User: What is the target, and where does the binder sit?

Model: It is a transposase, an enzyme that moves DNA segments, or possibly one domain of it. The site is a largely helical surface with neighboring loops, mixing arginines with small and nonpolar side chains. All structures and binding effects here are computed, not measured.

User: The target sequence is: MPTATQDGLPGLHLPHRAGPTITDQFRAFDAGHPWVYRALEQLVAERLAAGAKRVGMKALFEALRWRHPHGVKGLNNNYTALYARRLIAEHSQWACAIETRRRRSP

The starting design, an 87-residue minibinder, is: QSLAISEARFTAAFSRFKERNPALFEAWEESEPFIEDEIDDEAMPDEGLRALNLITRAGGAESDDERNRLKRRALEIIERLLAAQAQ

Predicted complex (target, then binder):
Amino acid sequence: MPTATQDGLPGLHLPHRAGPTITDQFRAFDAGHPWVYRALEQLVAERLAAGAKRVGMKALFEALRWRHPHGVKGLNNNYTALYARRLIAEHSQWACAIETRRRRSP
Amino acid sequence: QSLAISEARFTAAFSRFKERNPALFEAWEESEPFIEDEIDDEAMPDEGLRALNLITRAGGAESDDERNRLKRRALEIIERLLAAQAQ
Repeated sequence: MPTATQDGLPGLHLPHRAGPTITDQFRAFDAGHPWVYRALEQLVAERLAAGAKRVGMKALFEALRWRHPHGVKGLNNNYTALYARRLIAEHSQWACAIETRRRRSP
Repeated sequence: QSLAISEARFTAAFSRFKERNPALFEAWEESEPFIEDEIDDEAMPDEGLRALNLITRAGGAESDDERNRLKRRALEIIERLLAAQAQ
């Protein structure tokens, strides 16, 4: 619901007026799918317990889509960074383990 | 020359930083993480938030060298702020 009101200050224009950001879209998606974050937590913990050194967020998103093809409609790959930072903010021991992009070996 | 940093050192510093700065981490989670065309890290008003955003950028880096560079910059800031937070 785009009902942001700018009605209090005549002649004052905020420096940035854009439509919903990725963060706004993410908040809406997360509010409608609170189970997704919990599933990501479980998947990260399982892969690290199985010996993985790194866990890729895009691989986790694909795993969720395979498990719940009708339940994750609207899961946008742009949310990988937002979920990743929430995971490491809540699980600081994972700070070096979570990646949002597959990288080339040197 | 490898630019790798010790993951144990990074994780320990990050954990201490979170412990001492919980409000900063809440602000980080609410901030916009995609800083396309980031031009000047010094334009950010909060050094702690800048360090955490460097970690976000490192997670999406295209190479190990770039990821390590971004993590090293973040670690340098975090360790300096932790030292300054002696009280």

What does the binder edit Asp64→Ser do?

Model: Asp64, in helix 4, forms a salt bridge with target Arg103. Predicted affinity falls sharply, and the variant has no reliable placement on the target. Serine cannot supply the negative charge, which probably matters beside this arginine-rich loop.

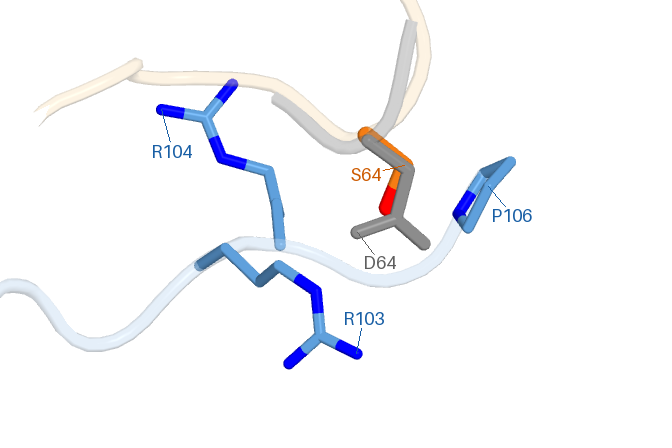
Asp64→Ser overlaid on the earlier pose near target Arg103, Arg104 and Pro106, with the old side chain gray, the new one orange and target residues blue. Here and below, any dashes link polar atoms that lie close in one sampled model; only those that persist from model to model count as bonds in the text.

User: What about Phe14→Met, Glu29→Leu, Gly59→Arg and Glu62→Lys together?

Model: Phe14 rests on target Ile88, Ser92 and Ala95. Glu29 touches target Arg86 and hydrogen-bonds through its backbone to Arg85. Gly59 bonds to target Thr100, and Glu62 lies against target Arg101. The set is expected to hurt badly, leaving the binding arrangement uncertain. Added positive charge near arginines is a possible cause, but no edit can be singled out.

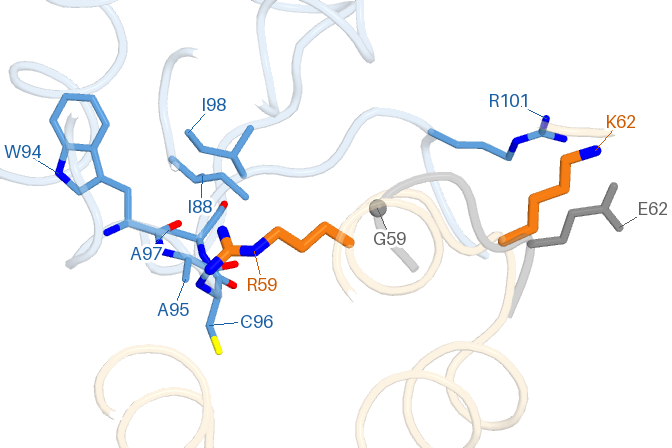
Gly59→Arg and Glu62→Lys overlaid on the earlier pose near target Ala95, Cys96, Ile98 and Arg101.

User: And Glu32→Lys?

Model: Glu32, in the loop after helix 2, hydrogen-bonds to target Thr21 and Thr23. Predicted affinity drops steeply, with no trustworthy complex. Lysine cannot accept hydrogen bonds from threonine hydroxyls as a carboxylate can, which may explain it.

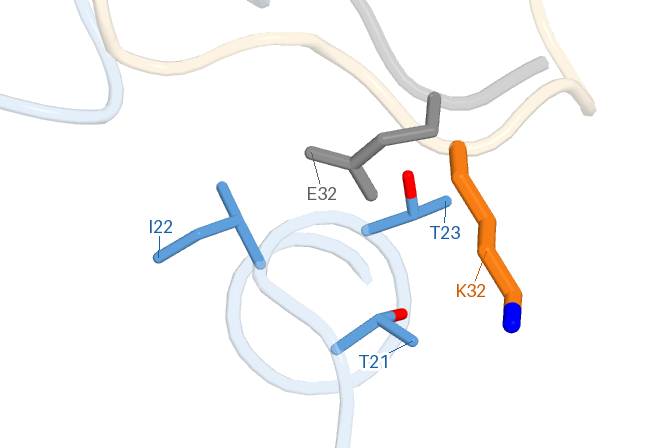
Glu32→Lys beside target Thr21, Ile22 and Thr23.

User: How does Glu7→His fare?

Model: Glu7, in helix 1, leans on target Cys96. A large fall in affinity is predicted, and the binder's position becomes unclear. That contact alone hardly explains it, though losing an acid near target Arg54 could contribute.

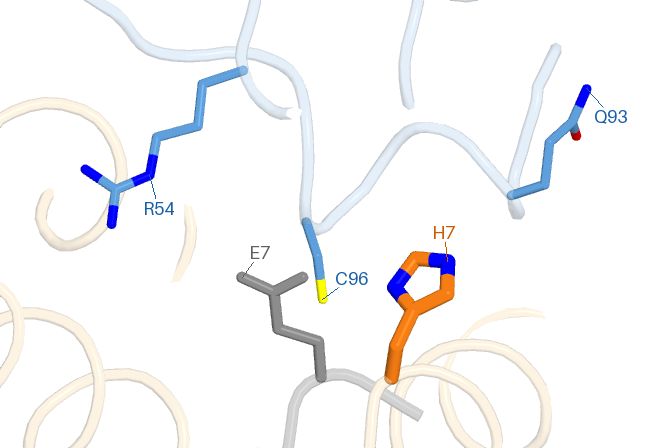
Glu7→His near target Arg54, Gln93 and Cys96.

User: What if Glu32→Phe is the edit?

Model: This again replaces the partner of target Thr21 and Thr23. It is expected to hurt greatly, and no dependable pose emerges. Neither lysine nor phenylalanine offers a side-chain acceptor, suggesting that this spot needs one.

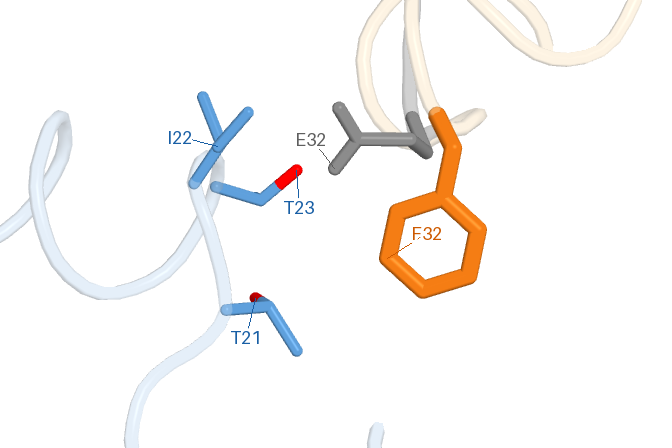
Glu32→Phe beside target Thr21, Ile22 and Thr23.

User: The next step combines Glu30→Met, Ser31→Asp, Pro33→Phe and Phe34→Val.

Model: Glu30 grazes target Thr23, Arg27 and Arg85, while Ser31's backbone bonds to Arg85. Pro33 sits on target Leu82 and Arg85, and Phe34 on target Ile22 and Asn78. Predicted affinity falls a long way, without a credible docking arrangement. Rewriting so much of this stretch may change the loop's shape.

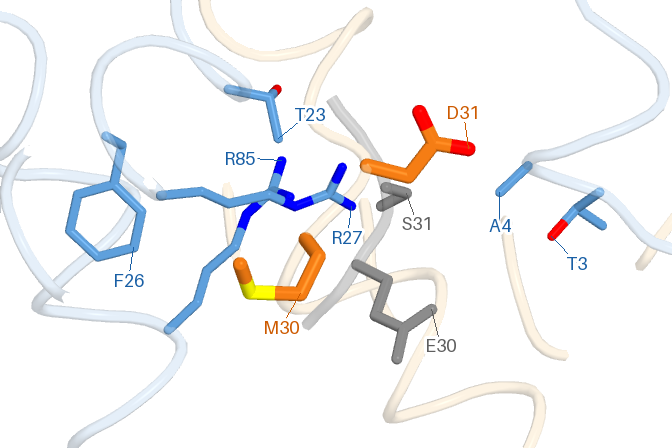
Glu30→Met and Ser31→Asp near target Thr23, Arg27 and Arg85.

User: What about Ser15→Asp, Trp28→Tyr, Glu29→Leu and Pro33→Glu?

Model: Ser15 hydrogen-bonds to target Ser92. Trp28 covers target Arg85 and Ile88, Glu29 touches target Arg86, and both backbones bond to Arg85. Pro33 meets target Leu82 and Arg85. Together the edits are expected to hurt severely, and the complex is poorly defined. A smaller ring and a charge beside leucine might weaken packing, but their effects cannot be separated.

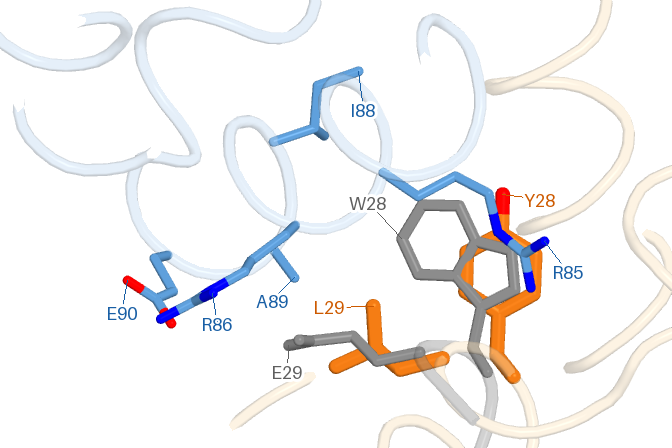
Glu29→Leu and Trp28→Tyr near target Arg85, Arg86, Ile88 and Ala89.

User: And Lys18→Leu, Trp28→Met, Asp64→Lys and Arg67→Gly?

Model: Lys18 bonds to the backbone of target Ala89, and Trp28 lies over target Arg85 and Ile88. Asp64 pairs with target Arg103, while Arg67 sits near the like charges of target Arg54 and Arg103. Predicted affinity plunges, with no convincing pose. Reversing Asp64's charge is one suspect, alongside the lost tryptophan surface and a glycine that could loosen helix 4.

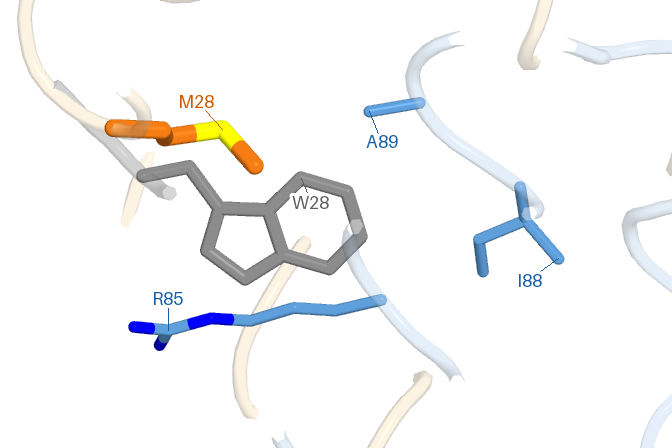
Trp28→Met overlaid on the earlier pose near target Arg85, Ile88 and Ala89.

User: What does Thr11→Val do?

Model: Thr11, in helix 1, rests against target Gln93. Predicted affinity rises sharply, making this the best design so far. Val11 touches both Ser92 and Gln93 on the target. Swapping a hydroxyl for a methyl keeps the branched shape and probably makes the side chain easier to bury.

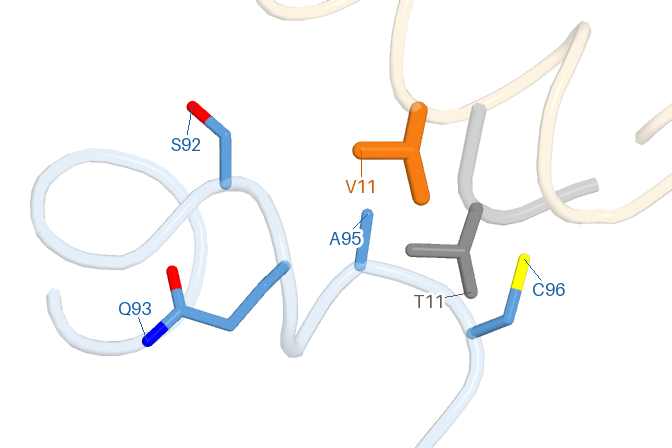
Thr11→Val near target Ser92, Gln93, Ala95 and Cys96.

User: With Val11 carried forward, what about Glu29→Phe?

Model: In this design, Glu29 of helix 2 contributes only its backbone bond to target Arg85. The edit is expected to hurt and is not kept. Phe29 retains that bond and adds contact with target Arg86, so the contacts do not explain the decline. The rigid ring may fit awkwardly.

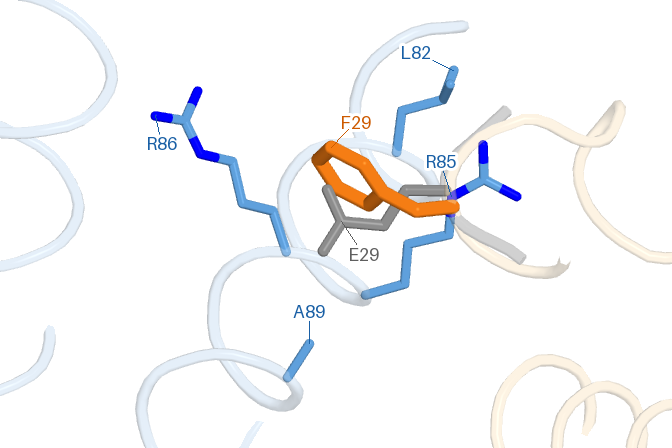
Glu29→Phe near target Leu82, Arg85, Arg86 and Ala89.

User: And Phe10→Leu?

Model: Phe10, in helix 1, covers target Ala95 and Cys96. Predicted affinity holds about steady, so Phe10 stays. Leucine reaches only Cys96. Meanwhile binder Phe25, Trp28 and Glu29 gain contact with target Ala89, and Trp28 leaves target Ile88. These gains and losses may cancel.

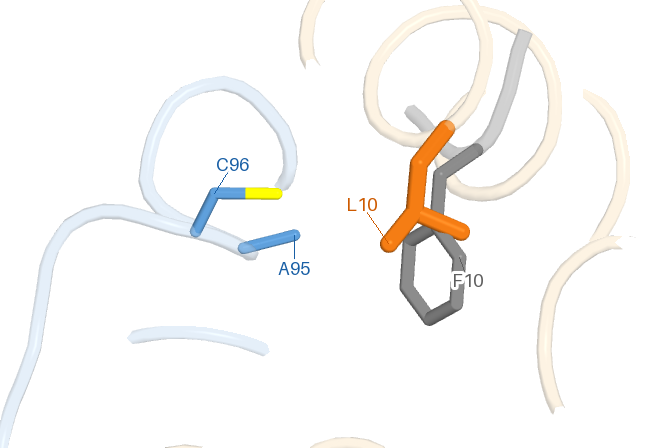
Phe10→Leu beside target Ala95 and Cys96.

User: What happens with Phe14→Tyr, Glu29→Phe, Glu62→Leu and Asp64→Phe?

Model: Phe14 contacts target Ile88, Ser92 and Ala95, and Glu29's backbone bonds to target Arg85. Glu62 brushes target Arg101, while Asp64 now pairs with target Arg54. The predicted loss of affinity is large, and the binder cannot be placed reliably. Phe29 and removal of Asp64's charge are each unfavorable alone, so both may contribute.

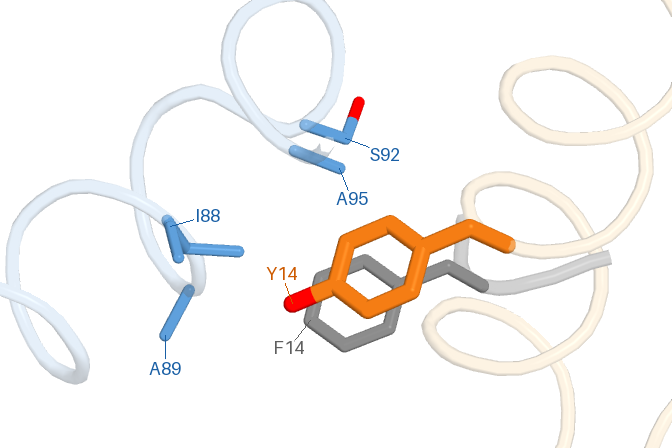
Phe14→Tyr near target Ile88, Ala89, Ser92 and Ala95.

User: How about Val11→Glu?

Model: Val11 nestles against target Ser92 and Gln93. Predicted affinity falls heavily, and the pose becomes doubtful. With valine ahead of both threonine and glutamate, this position seems to favor a compact nonpolar group.

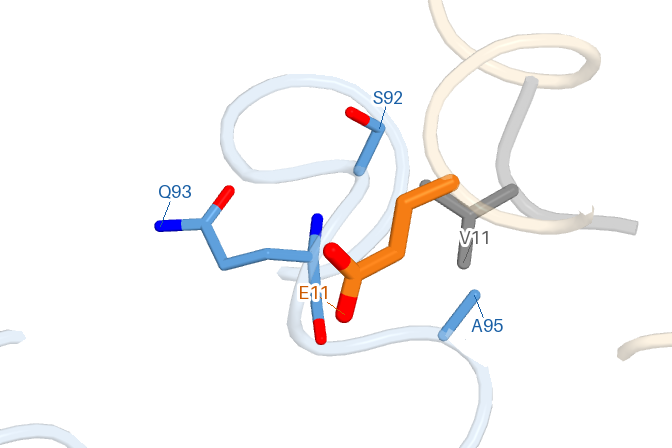
Val11→Glu near target Ser92, Gln93 and Ala95.

User: What does Glu29→Leu do by itself?

Model: Glu29 has just its backbone bond to target Arg85. The edit is expected to help greatly, giving a new best design so far. Leu29 keeps the bond and packs against target Arg85, Arg86 and Ala89, while binder Phe25 also reaches Ala89. Leucine probably fits the arginines' hydrocarbon stems better than glutamate or phenylalanine does. Its earlier appearances, with other edits and without Val11, give no sign of this benefit.

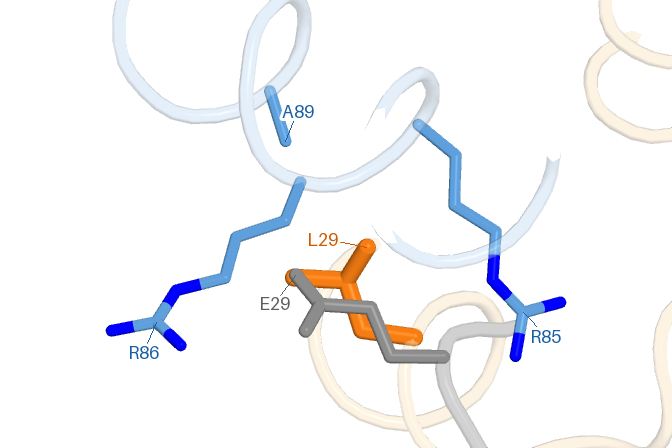
Glu29→Leu beside target Arg85, Arg86 and Ala89.

User: Building on Val11 and Leu29, what about Glu30→Asp?

Model: Glu30, in helix 2, bonds through its backbone to target Arg27. Predicted affinity is essentially unchanged, and Glu30 remains. Asp30 forms a salt bridge with Arg27 instead, perhaps an even trade once the cost of shedding water is paid.

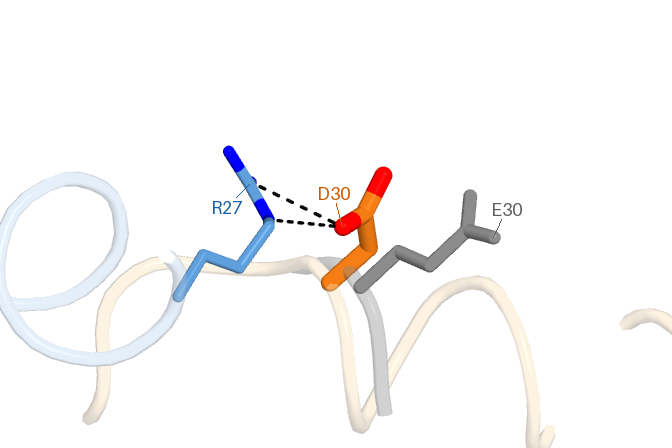
Glu30→Asp beside target Arg27.

User: And Glu7→Gln, Trp28→Glu, Ile55→Val and Ala61→Glu?

Model: Glu7 now pairs with target Arg54 as well as touching Cys96. Trp28 lies on target Arg85 and Ile88, with a backbone bond to Arg85. Ile55 skims target Ile88, and Ala61 skims target Arg101. This step is expected to hurt substantially, with no settled arrangement. Losing the salt bridge or the broad tryptophan ring could be responsible.

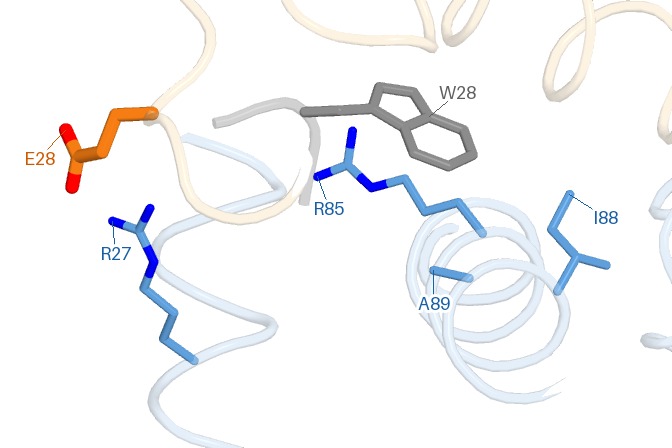
Trp28→Glu overlaid on the earlier pose near target Arg27, Arg85, Ile88 and Ala89.

User: What about Asp40→Asn?

Model: Asp40 is a loop residue with no lasting target contact. Predicted affinity stays about level, so the edit is not adopted. Asn40 also stays clear of the target, which probably explains the indifference, although binder Pro33 gains contact with target Arg85.

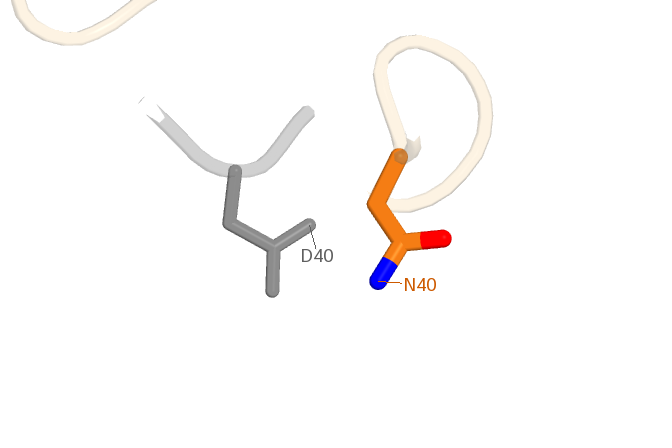
Asp40→Asn, with the old binder overlaid on the new pose and no target residue near enough to draw.

User: How do Ala4→Pro, Phe14→Leu, Pro33→Leu and Lys71→Phe fare together?

Model: Ala4 has no steady contact. Phe14 meets target Ile88, Ser92 and Ala95, Pro33 meets target Leu82, and Lys71 meets target Cys96. Predicted affinity rises, and all these edits enter the best design so far.

Pro4 stays off the target, Leu14 keeps only Ser92, Leu33 spans Ala81 and Leu82, and Phe71 rests on Cys96. Binder Ile55 and Trp28 gain target Ile88 and Ala89, respectively, while binder Glu32 nears the like-charged target Asp24. On the binder, Glu7 loses its salt bridge, Ser15 its hydrogen bond and Lys18 its packing. Better nonpolar fit may outweigh those costs, but no single edit can be credited.

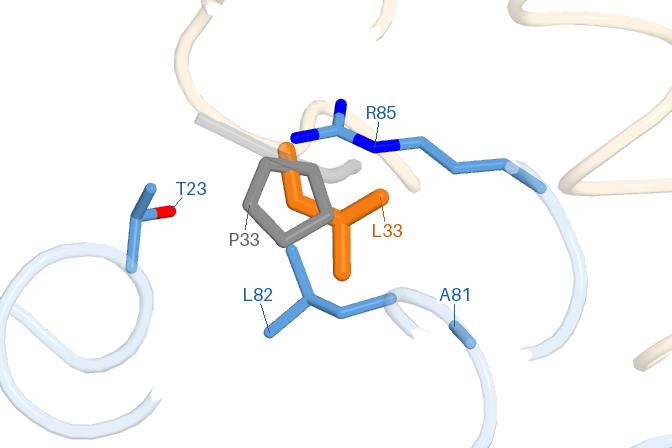
Pro33→Leu near target Thr23, Ala81, Leu82 and Arg85.

User: What about Leu29→Tyr, Ser31→Tyr, Arg67→His and Phe71→Val?

Model: Leu29 contacts target Arg85, Arg86 and Ala89, and both its backbone and Ser31's bond to Arg85. Arg67 lies against target Arg54 despite their like charges and bonds to the backbone of target Cys96, which Phe71 also touches. Predicted affinity falls sharply, so these edits are dropped.

The binder shifts. Tyr29 keeps only target Arg86, Tyr31 meets target Leu9, His67 bonds to target Arg103, and Val71 loses steady contact. Binder Phe10 leaves target Ala95, and binder Glu32 parts from target Thr23 and Asp24. The lost backbone bonds to Arg85 may matter, though the cause cannot be isolated.

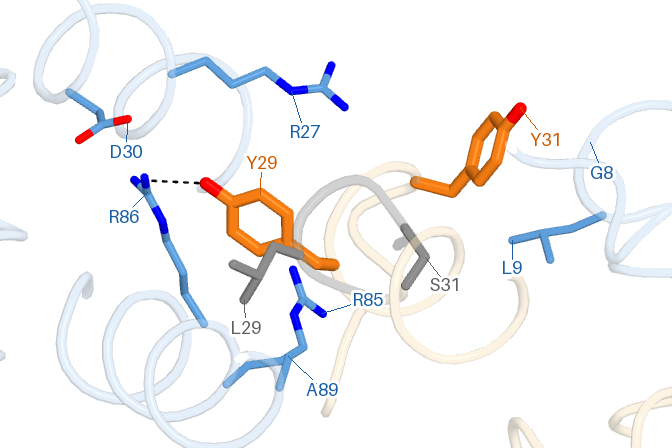
Leu29→Tyr and Ser31→Tyr near target Leu9, Arg27, Arg85, Arg86 and Ala89.

User: Which design is best overall?

Model: The one carrying Ala4→Pro, Thr11→Val, Phe14→Leu, Glu29→Leu, Pro33→Leu and Lys71→Phe. Its predicted affinity is far above the starting design's, and its interface is modelled with confidence.

Its sequence is: QSLPISEARFVAALSRFKERNPALFEAWLESELFIEDEIDDEAMPDEGLRALNLITRAGGAESDDERNRLFRRALEIIERLLAAQAQ

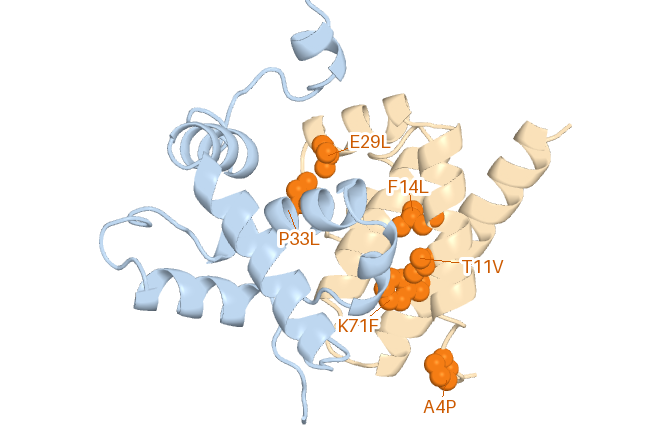
The final complex, with the target pale blue, the binder pale orange and side chains that differ from the start as orange spheres.

User: So what does this target want from a binder?

Model: The predictions most clearly favor valine at binder position 11, against target Gln93, and leucine at 29, against target Arg85, Arg86 and Ala89. Nonpolar packing continues around them. Position 10 accepts phenylalanine or leucine at target Cys96, while binder Leu14, Leu33 and Phe71 are supported only as part of a group. Binder Trp28 covers target Arg85 and Ala89, though it is never changed alone.

The favored design also has backbone hydrogen bonds from binder positions 28, 29 and 31 to target Arg85, and from binder Gly59 and Gly60 to target Thr100. It keeps Glu32 as an acceptor for target Thr23, along with the acids at 7 and 64, although their salt bridges do not persist.

The predictions argue against glutamate at 11, an aromatic ring at 29, lysine or phenylalanine at 32, histidine at 7 and serine at 64. Overall, they favor well-fitted nonpolar side chains along the target's helical face, with the flanking acids and backbone bonds preserved.